The target is a DUF4252 domain-containing protein from Prevotella, or possibly one domain of it. Its site is a β-sheet face with many hydrophobic side chains, bordered by acidic residues. The starting design, a 78-residue minibinder, lays its first helix across this face and pairs a short strand with the sheet's edge.

Target sequence: MKRLLFFFAFIVTSVTMSAQNILGFNFGMTTEEAAEVSVDCDSIMIDEEANTYLFTNVERKGIDYDLLVVLFDDDAKLSTITLGAEVKDLAEGAALQKKIIGNNKVIDSYDDPDLEGSKLYYVDETGDDNPEYVLAVIRDEEDGTMSVVATFPRDWE

Starting binder sequence: MRRRRFVFRRKKKDDDDDDDDEELRAALNLAKHYPWVKALFRFAFSYSGGINEEKVEAFLEDLLEVVEELLELRRRRQ

Predicted starting complex, target first:
Amino acid sequence: MKRLLFFFAFIVTSVTMSAQNILGFNFGMTTEEAAEVSVDCDSIMIDEEANTYLFTNVERKGIDYDLLVVLFDDDAKLSTITLGAEVKDLAEGAALQKKIIGNNKVIDSYDDPDLEGSKLYYVDETGDDNPEYVLAVIRDEEDGTMSVVATFPRDWE
Amino acid sequence: MRRRRFVFRRKKKDDDDDDDDEELRAALNLAKHYPWVKALFRFAFSYSGGINEEKVEAFLEDLLEVVEELLELRRRRQ
């Protein structure tokens, strides 16, 4: 019994450390540490001067995304993880937002002033009543292309 | 000419001969999505204090130039 509890505690600790939990990325990682993260994707584009990592065709929690973007702050510490998937229209966008949210708790929602008929959601993914991501439908002003975007910021306040 | 190196790699293959097909495919795929990629970065910036927007915009502009060069080369190979 004690050996099983100790082993379980060790596994929980290890899972917690490795379950930093946006595709293996942790906030505060250096660019060198982030470069070692293994992402199951089609292509990787790294701009070493801009400290920007872009990944194509990434799956997370059963959702297929076209793009994963990892951004770093002015101290070259990982500060934002963003996932995006193109949609054809607002209806498909809303359906994908609902699929991404799933059984997660919506902490807040707002009508998006930048895109009439759409909603922006703050979503609690871990069950601790704090949001982990902001979820929106965006439309490019130049060509009208629409996408659903989930952004995981390090700094909420 | 500005010299900016993009490292294009296919995660599932560790193969150095992907500059002919894989780089072109990755660049074309990104060029197809470039307008909304830019909007995606702007959305991310609104939640990301301290990110250097100028560097990211320069990254996107240089990537578009690379894509245009690759498309021109493809056209000439035909």

Every structure and effect reported here comes from computational prediction, not measurement. Each round changes the template, meaning the best design so far, and is compared with it.

## Round 1

Once lysine 11 to alanine and tyrosine 47 to proline are introduced, the design becomes a weaker predicted binder. In the template, Lys11 sits in a loop against target Asp40, Cys41 and Ile44, while Tyr47 in the first helix meets target Tyr122, Val134 and Pro153. The variant cannot be placed reliably. Both changes remove contact surface and proline may distort the helix, but their effects cannot be separated.

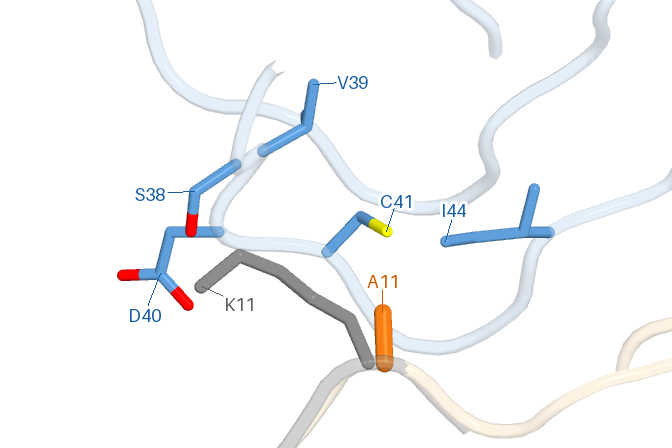
Lysine 11 to alanine near target Asp40, Cys41 and Ile44, with the old side chain gray, the new one orange and target residues blue. Only one of the repeated predictions is pictured each time, with dashes for its possible hydrogen bonds; the text goes by what most predictions agree on, which may be fewer bonds.

## Round 2

With asparagine 29 to aspartate and phenylalanine 43 to leucine in the first helix, predicted affinity holds. Position 29 loses its faint contact with target Thr56 and Asn57. Phe43 spans target Val134, Ala136, Ile138, Val149 and Thr151, of which leucine reaches only Ala136 and Val149. The binder also sits differently, so this is weak evidence that the ring is dispensable. Neither change is kept.

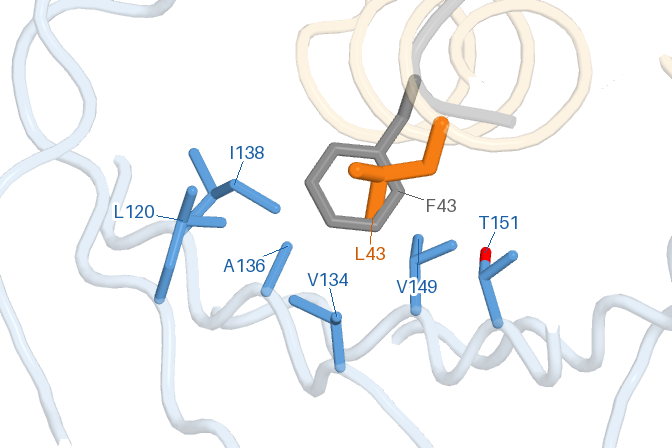
Phenylalanine 43 to leucine among target Val134, Ala136, Ile138 and Val149.

## Round 3

Introducing arginine 4 to glutamate and tyrosine 47 to asparagine lowers predicted affinity. Arg4, in the opening loop, forms a salt bridge with target Asp47, which glutamate would be expected to repel. Asparagine lacks the ring that Tyr47 rests against target Tyr122, Val134 and Pro153. Either change could be responsible, and the variant's position is uncertain.

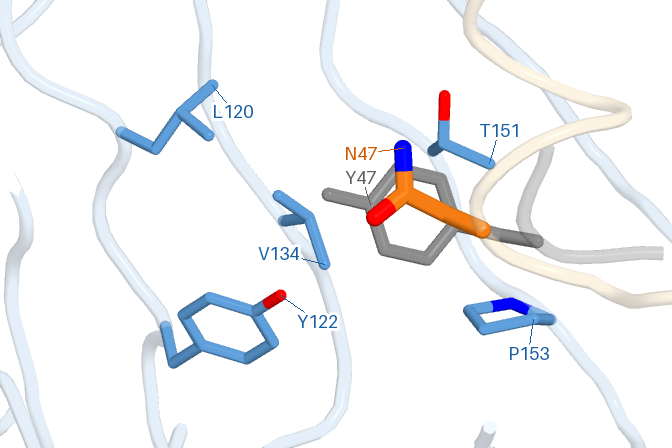
Tyrosine 47 to asparagine near target Tyr122, Val134 and Pro153.

## Round 4

Predicted affinity after arginine 9 to glutamine and histidine 33 to arginine is essentially unchanged. Arg9, in the binder's strand, makes a backbone hydrogen bond with target Ile44, something glutamine could also do. His33, in the first helix, only grazes target Glu86. No dependable arrangement emerges for the variant, so this reading is tentative, and the template stays.

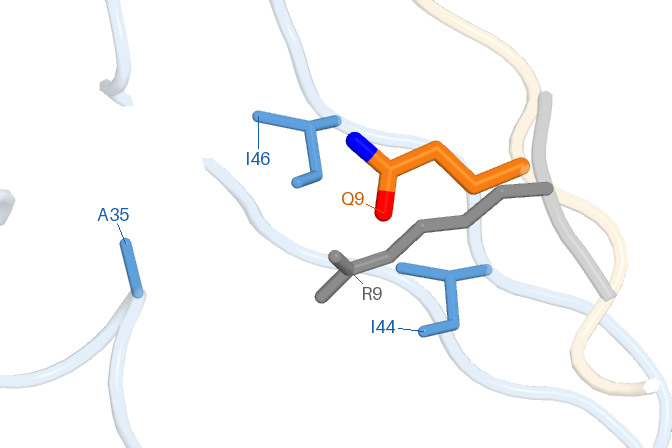
Arginine 9 to glutamine beside target Ile44 and Ile46.

## Round 5

Alanine 44 to aspartate hurts predicted binding. Ala44 points from the first helix onto target Thr82. The variant has no well-defined placement, but a larger, charged group pressed against the sheet probably lacks both room and water.

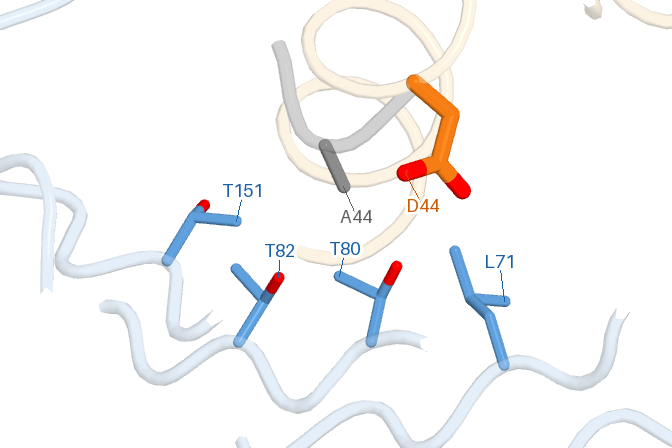
Alanine 44 to aspartate, overlaid on the template's pose, near target Leu71, Thr80 and Thr82.

## Round 6

Once arginine 9 to valine is introduced, the binder is predicted to be neither tighter nor weaker. Valine, well suited to strands, still touches target Ile44, although the backbone hydrogen bond is no longer seen. Binder Leu40 gains target Leu67, while binder Tyr47 loses target Tyr122. Arginine's charge appears unnecessary here, but the change is not adopted.

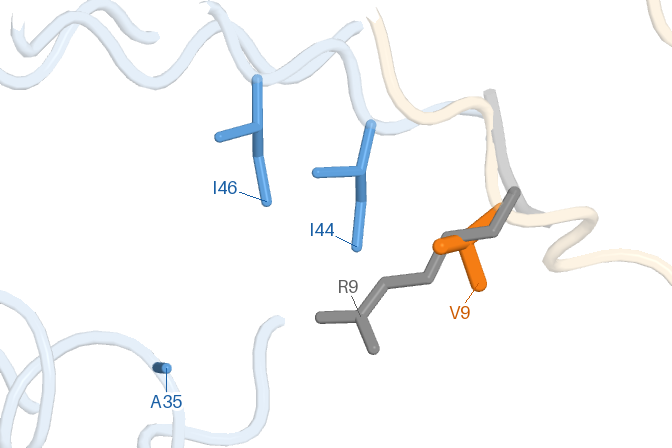
Arginine 9 to valine beside target Ile44 and Ile46.

## Round 7

With asparagine 52 to glutamine in the binder, predicted affinity holds. Asn52, in the loop between the helices, brushes target Asp74, whereas glutamine finds no lasting partner. Binder Tyr47 picks up target Thr151. The lost contact seems too marginal to matter, and Asn52 stays.

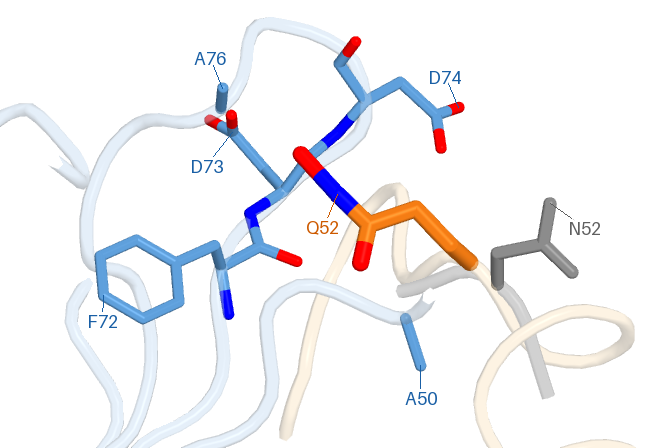
Asparagine 52 to glutamine near target Asp73 and Asp74.

## Round 8

Introducing lysine 55 to valine leaves predicted affinity about level. Valine, in the second helix, rests against target Ala50, which lysine only skims. However, binder Arg4 loses its salt bridge with target Asp47, and binder Pro35 leaves target Asp143. The gain and losses may cancel, and the template stands.

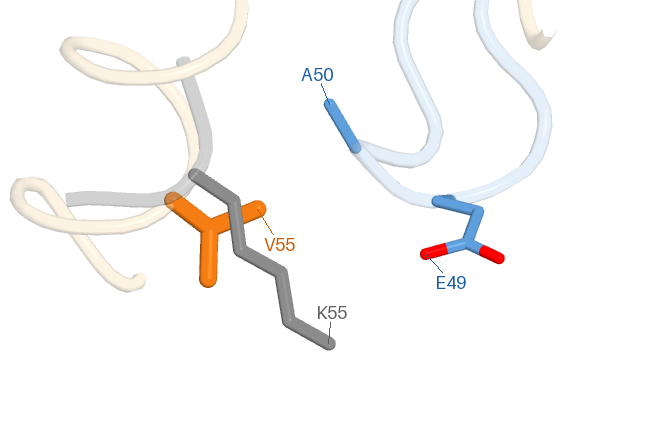
Lysine 55 to valine near target Glu49 and Ala50.

## Round 9

Predicted affinity after leucine 40 to histidine is greatly improved. Leu40, in the first helix, contacts target Val69, Thr82 and Val149. Histidine keeps Val149 and reaches target Gly84, where the absence of a side chain plausibly leaves room for a flat, polar ring.

Both ends of the interface also gain backbone hydrogen bonds, from binder Lys11 to target Asp42 and from binder Tyr47 to target Glu157. Tyr47 adds target Leu120, although binder Pro35 loses target Asp143. The benefit may therefore come from better seating of the whole binder. This variant becomes the template.

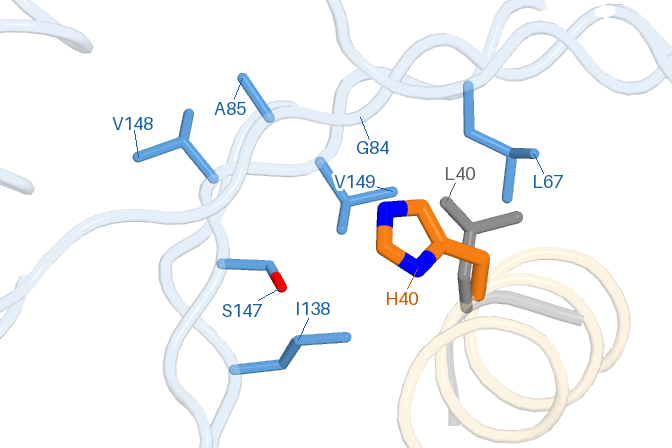
Leucine 40 to histidine near target Gly84, Ser147 and Val149.

## Round 10

Histidine 33 to leucine together with serine 48 to arginine severely hurts predicted binding. His33 has no consistent target partner in this template. Ser48, just past the first helix, hydrogen bonds to target Thr80 and nestles against it and target Pro153. The variant cannot be positioned with confidence. The lost serine is the likelier cause, though this pair alone cannot establish that.

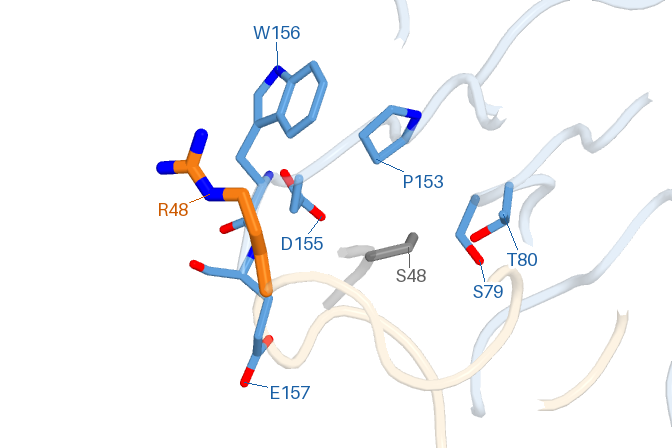
Serine 48 to arginine, overlaid on the template's pose, near target Thr80 and Pro153.

## Round 11

Once serine 48 to arginine is introduced alone, the design becomes a much weaker predicted binder, again with an uncertain placement. This change is thus enough to produce a large loss. Although acidic target residues lie nearby, arginine is probably too long for the space by target Thr80 and Pro153, and unable to reproduce serine's short-range hydrogen bond.

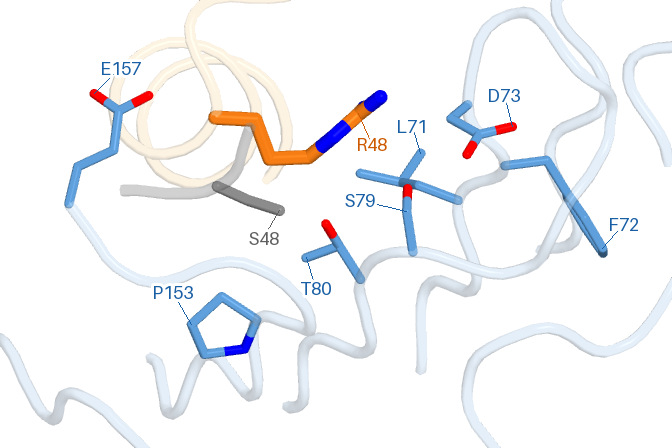
Serine 48 to arginine near target Thr80, Pro153 and Glu157.

## Round 12

With alanine 44 to glycine in the binder, predicted affinity falls sharply. Ala44 makes only light contact with target Thr80, Thr82 and Thr151, which hardly explains the size of the loss, and the variant has no reliable pose. Glycine may loosen the helix and leave a small cavity. Taken with the aspartate result, this suggests a need for a small, nonpolar, helix-forming residue.

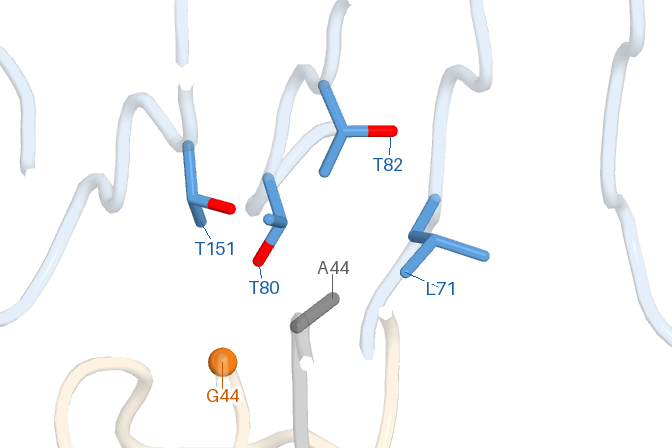
Alanine 44 to glycine above target Thr80, Thr82 and Thr151.

## Round 13

Introducing tryptophan 36 to asparagine and phenylalanine 41 to leucine, both in the first helix, raises predicted affinity. Trp36 lies against target Asp66, Leu67 and Thr145, whereas asparagine keeps Leu67 and hydrogen bonds to target Ser147. Leu41 retains target Leu71 but gives up Phe41's contacts with target Thr52 and Val69.

The smaller side chains may let the helix settle differently. Binder Pro35 gains target Thr145, binder Val37 gains target Leu54, and binder Lys38 forms a salt bridge with target Asp140. Binder Asp62 no longer crowds the like charge of target Asp47, though binder Leu63 loses target Met45. Neither change can be credited alone, and both enter the template.

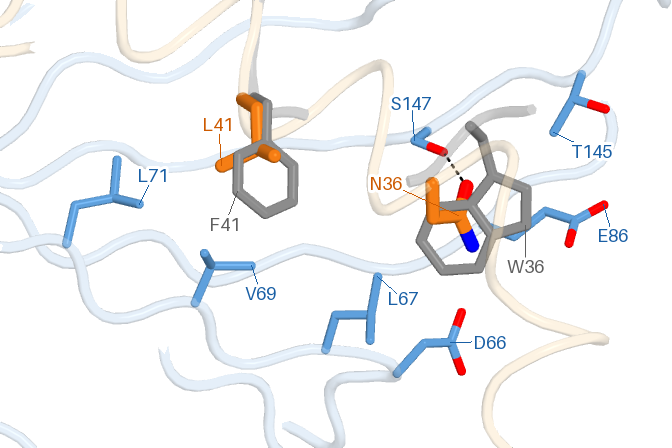
Tryptophan 36 to asparagine and phenylalanine 41 to leucine near target Leu67, Leu71 and Ser147.

## Round 14

Predicted affinity after asparagine 29 to arginine and histidine 33 to leucine is greatly reduced. In this template, Asn29 hydrogen bonds to target Ser43 and Thr56, and His33 lies against target Thr56, Asp66 and Leu67. The variant's placement is unresolved. Arginine may be too bulky and leucine poorly matched to this partly polar patch, but the cause cannot be assigned to one.

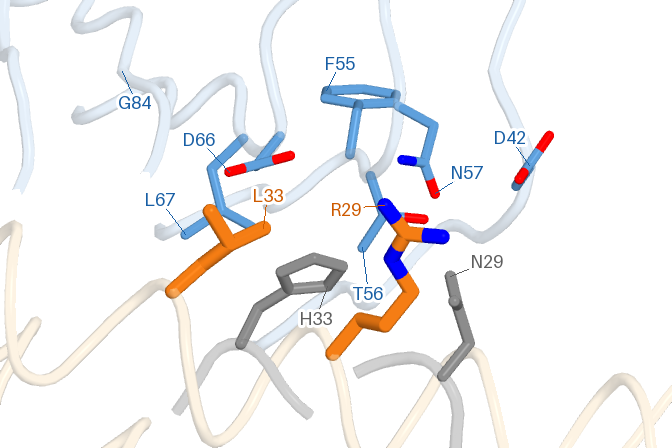
Histidine 33 to leucine and asparagine 29 to arginine, overlaid on the template's pose, near target Thr56, Asp66 and Leu67.

## Round 15

Arginine 9 to tyrosine with asparagine 36 to aspartate badly hurts predicted binding. Tyr9 keeps the backbone hydrogen bond to target Ile44 and adds side-chain contact. Asp36 preserves the contacts with target Leu67 and Ser147 but brings a negative charge close to target Asp66 and Glu86. Binder His40 loses target Thr82 and a hydrogen bond to the backbone of target Gly84, while binder Leu63 regains target Met45. Repulsion at position 36 is the likeliest explanation, although that change is not tested alone.

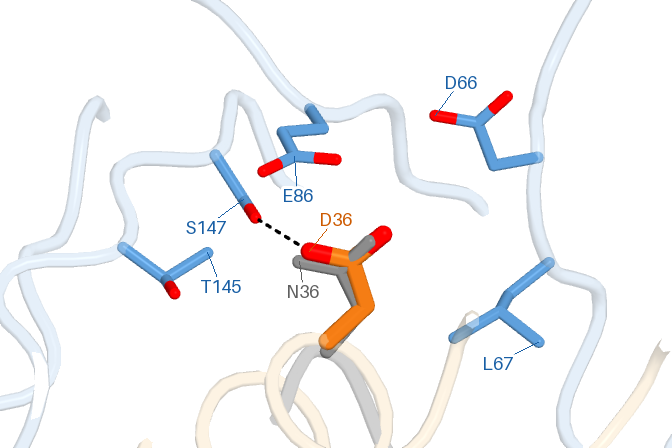
Asparagine 36 to aspartate near target Asp66, Glu86 and Ser147.

## Round 16

Once isoleucine 51 to aspartate is introduced, the design becomes a far weaker predicted binder. Ile51, in the loop between the helices, covers target Leu71 and Thr80. No trustworthy pose is found for the variant, but aspartate presumably removes that hydrophobic cover and adds an unwelcome charge near target Asp74.

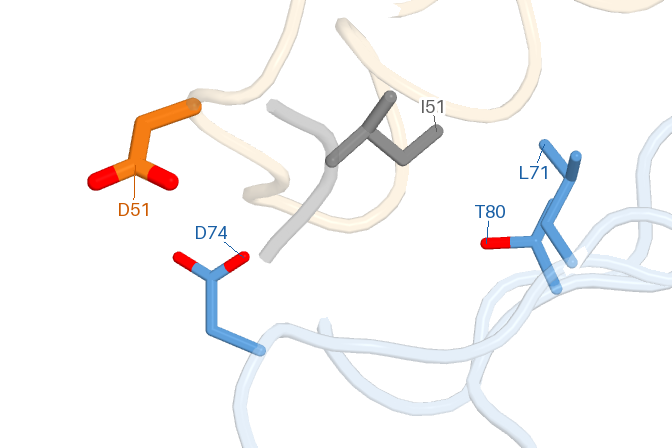
Isoleucine 51 to aspartate, overlaid on the template's pose, near target Leu71, Asp74 and Thr80.

## Round 17

With leucine 30 to isoleucine in the first helix, predicted affinity rises. Both side chains contact target Met45 and Leu54, so the partners alone do not explain the gain. Isoleucine's different branching may adjust the fit: binder Lys11 gains a hydrogen bond to target Ser38 and binder Asn29 settles against target Thr56, while binder Asn36 loses target Leu67. The change is carried forward.

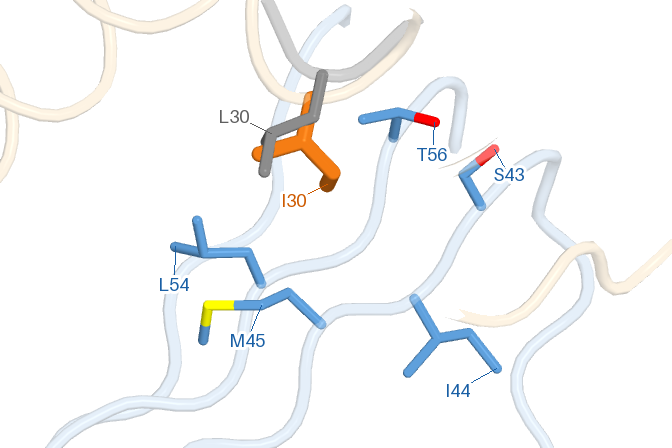
Leucine 30 to isoleucine against target Met45 and Leu54.

## Round 18

Introducing arginine 9 to isoleucine keeps predicted affinity about the same. The backbone hydrogen bond with target Ile44 persists. Binder Lys11 gains contact with that residue but loses its bond to target Ser38, and binder Lys12 pairs with the backbone of target Asp42. The side chain at position 9 again seems to matter little, and arginine stays.

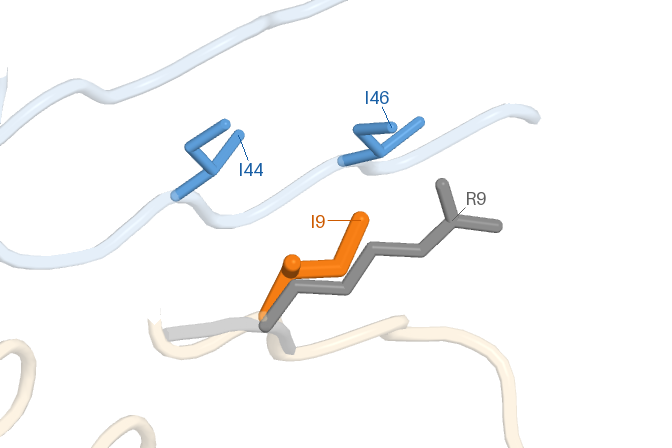
Arginine 9 to isoleucine beside target Ile44 and Ile46.

## The resulting design

The best design is the round 17 variant, which combines leucine 40 to histidine, tryptophan 36 to asparagine, phenylalanine 41 to leucine and leucine 30 to isoleucine. Its interface is confidently modelled, and it is predicted to bind far better than the starting design.

Final binder sequence: MRRRRFVFRRKKKDDDDDDDDEELRAALNIAKHYPNVKAHLRFAFSYSGGINEEKVEAFLEDLLEVVEELLELRRRRQ

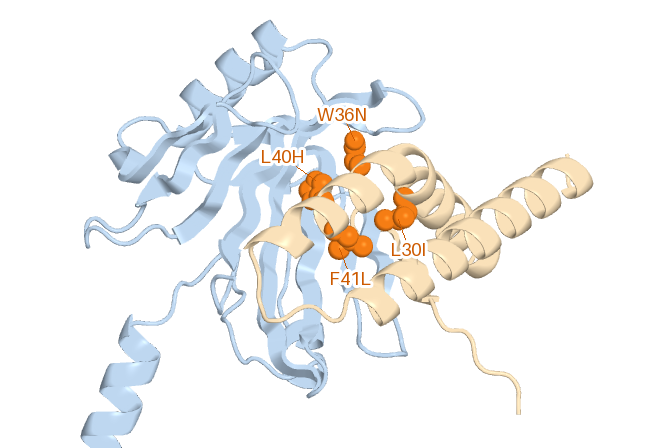
The whole final complex, with the target pale blue, the binder pale orange and side chains that differ from the start as orange spheres.

## What the target wants

The predictions favor a helix fitted closely to the sheet, with histidine at binder position 40 over target Thr82, Gly84 and Val149, and alanine at 44. They favor a small hydrogen-bonding serine at 48 and a hydrophobic side chain at 51, both by target Thr80, and isoleucine at 30 against target Met45 and Leu54. Asn36 and Leu41 are preferred as a pair over the larger aromatics.

On less direct evidence, the binder benefits from polar Asn29 and His33 by target Thr56, and from the ring of Tyr47 by target Tyr122 and Val134. Binder Phe43 covers the neighboring hydrophobic patch, though leucine may serve. Binder positions 7, 9 and 11 pair through their backbones with the target's edge strand, leaving latitude in the side chain at 9, while binder Arg5, Lys38 and Lys55 form salt bridges with the acidic rim.

The predictions disfavor aspartate at binder positions 44 and 51 and probably 36, glycine at 44, and a long side chain such as arginine at 48.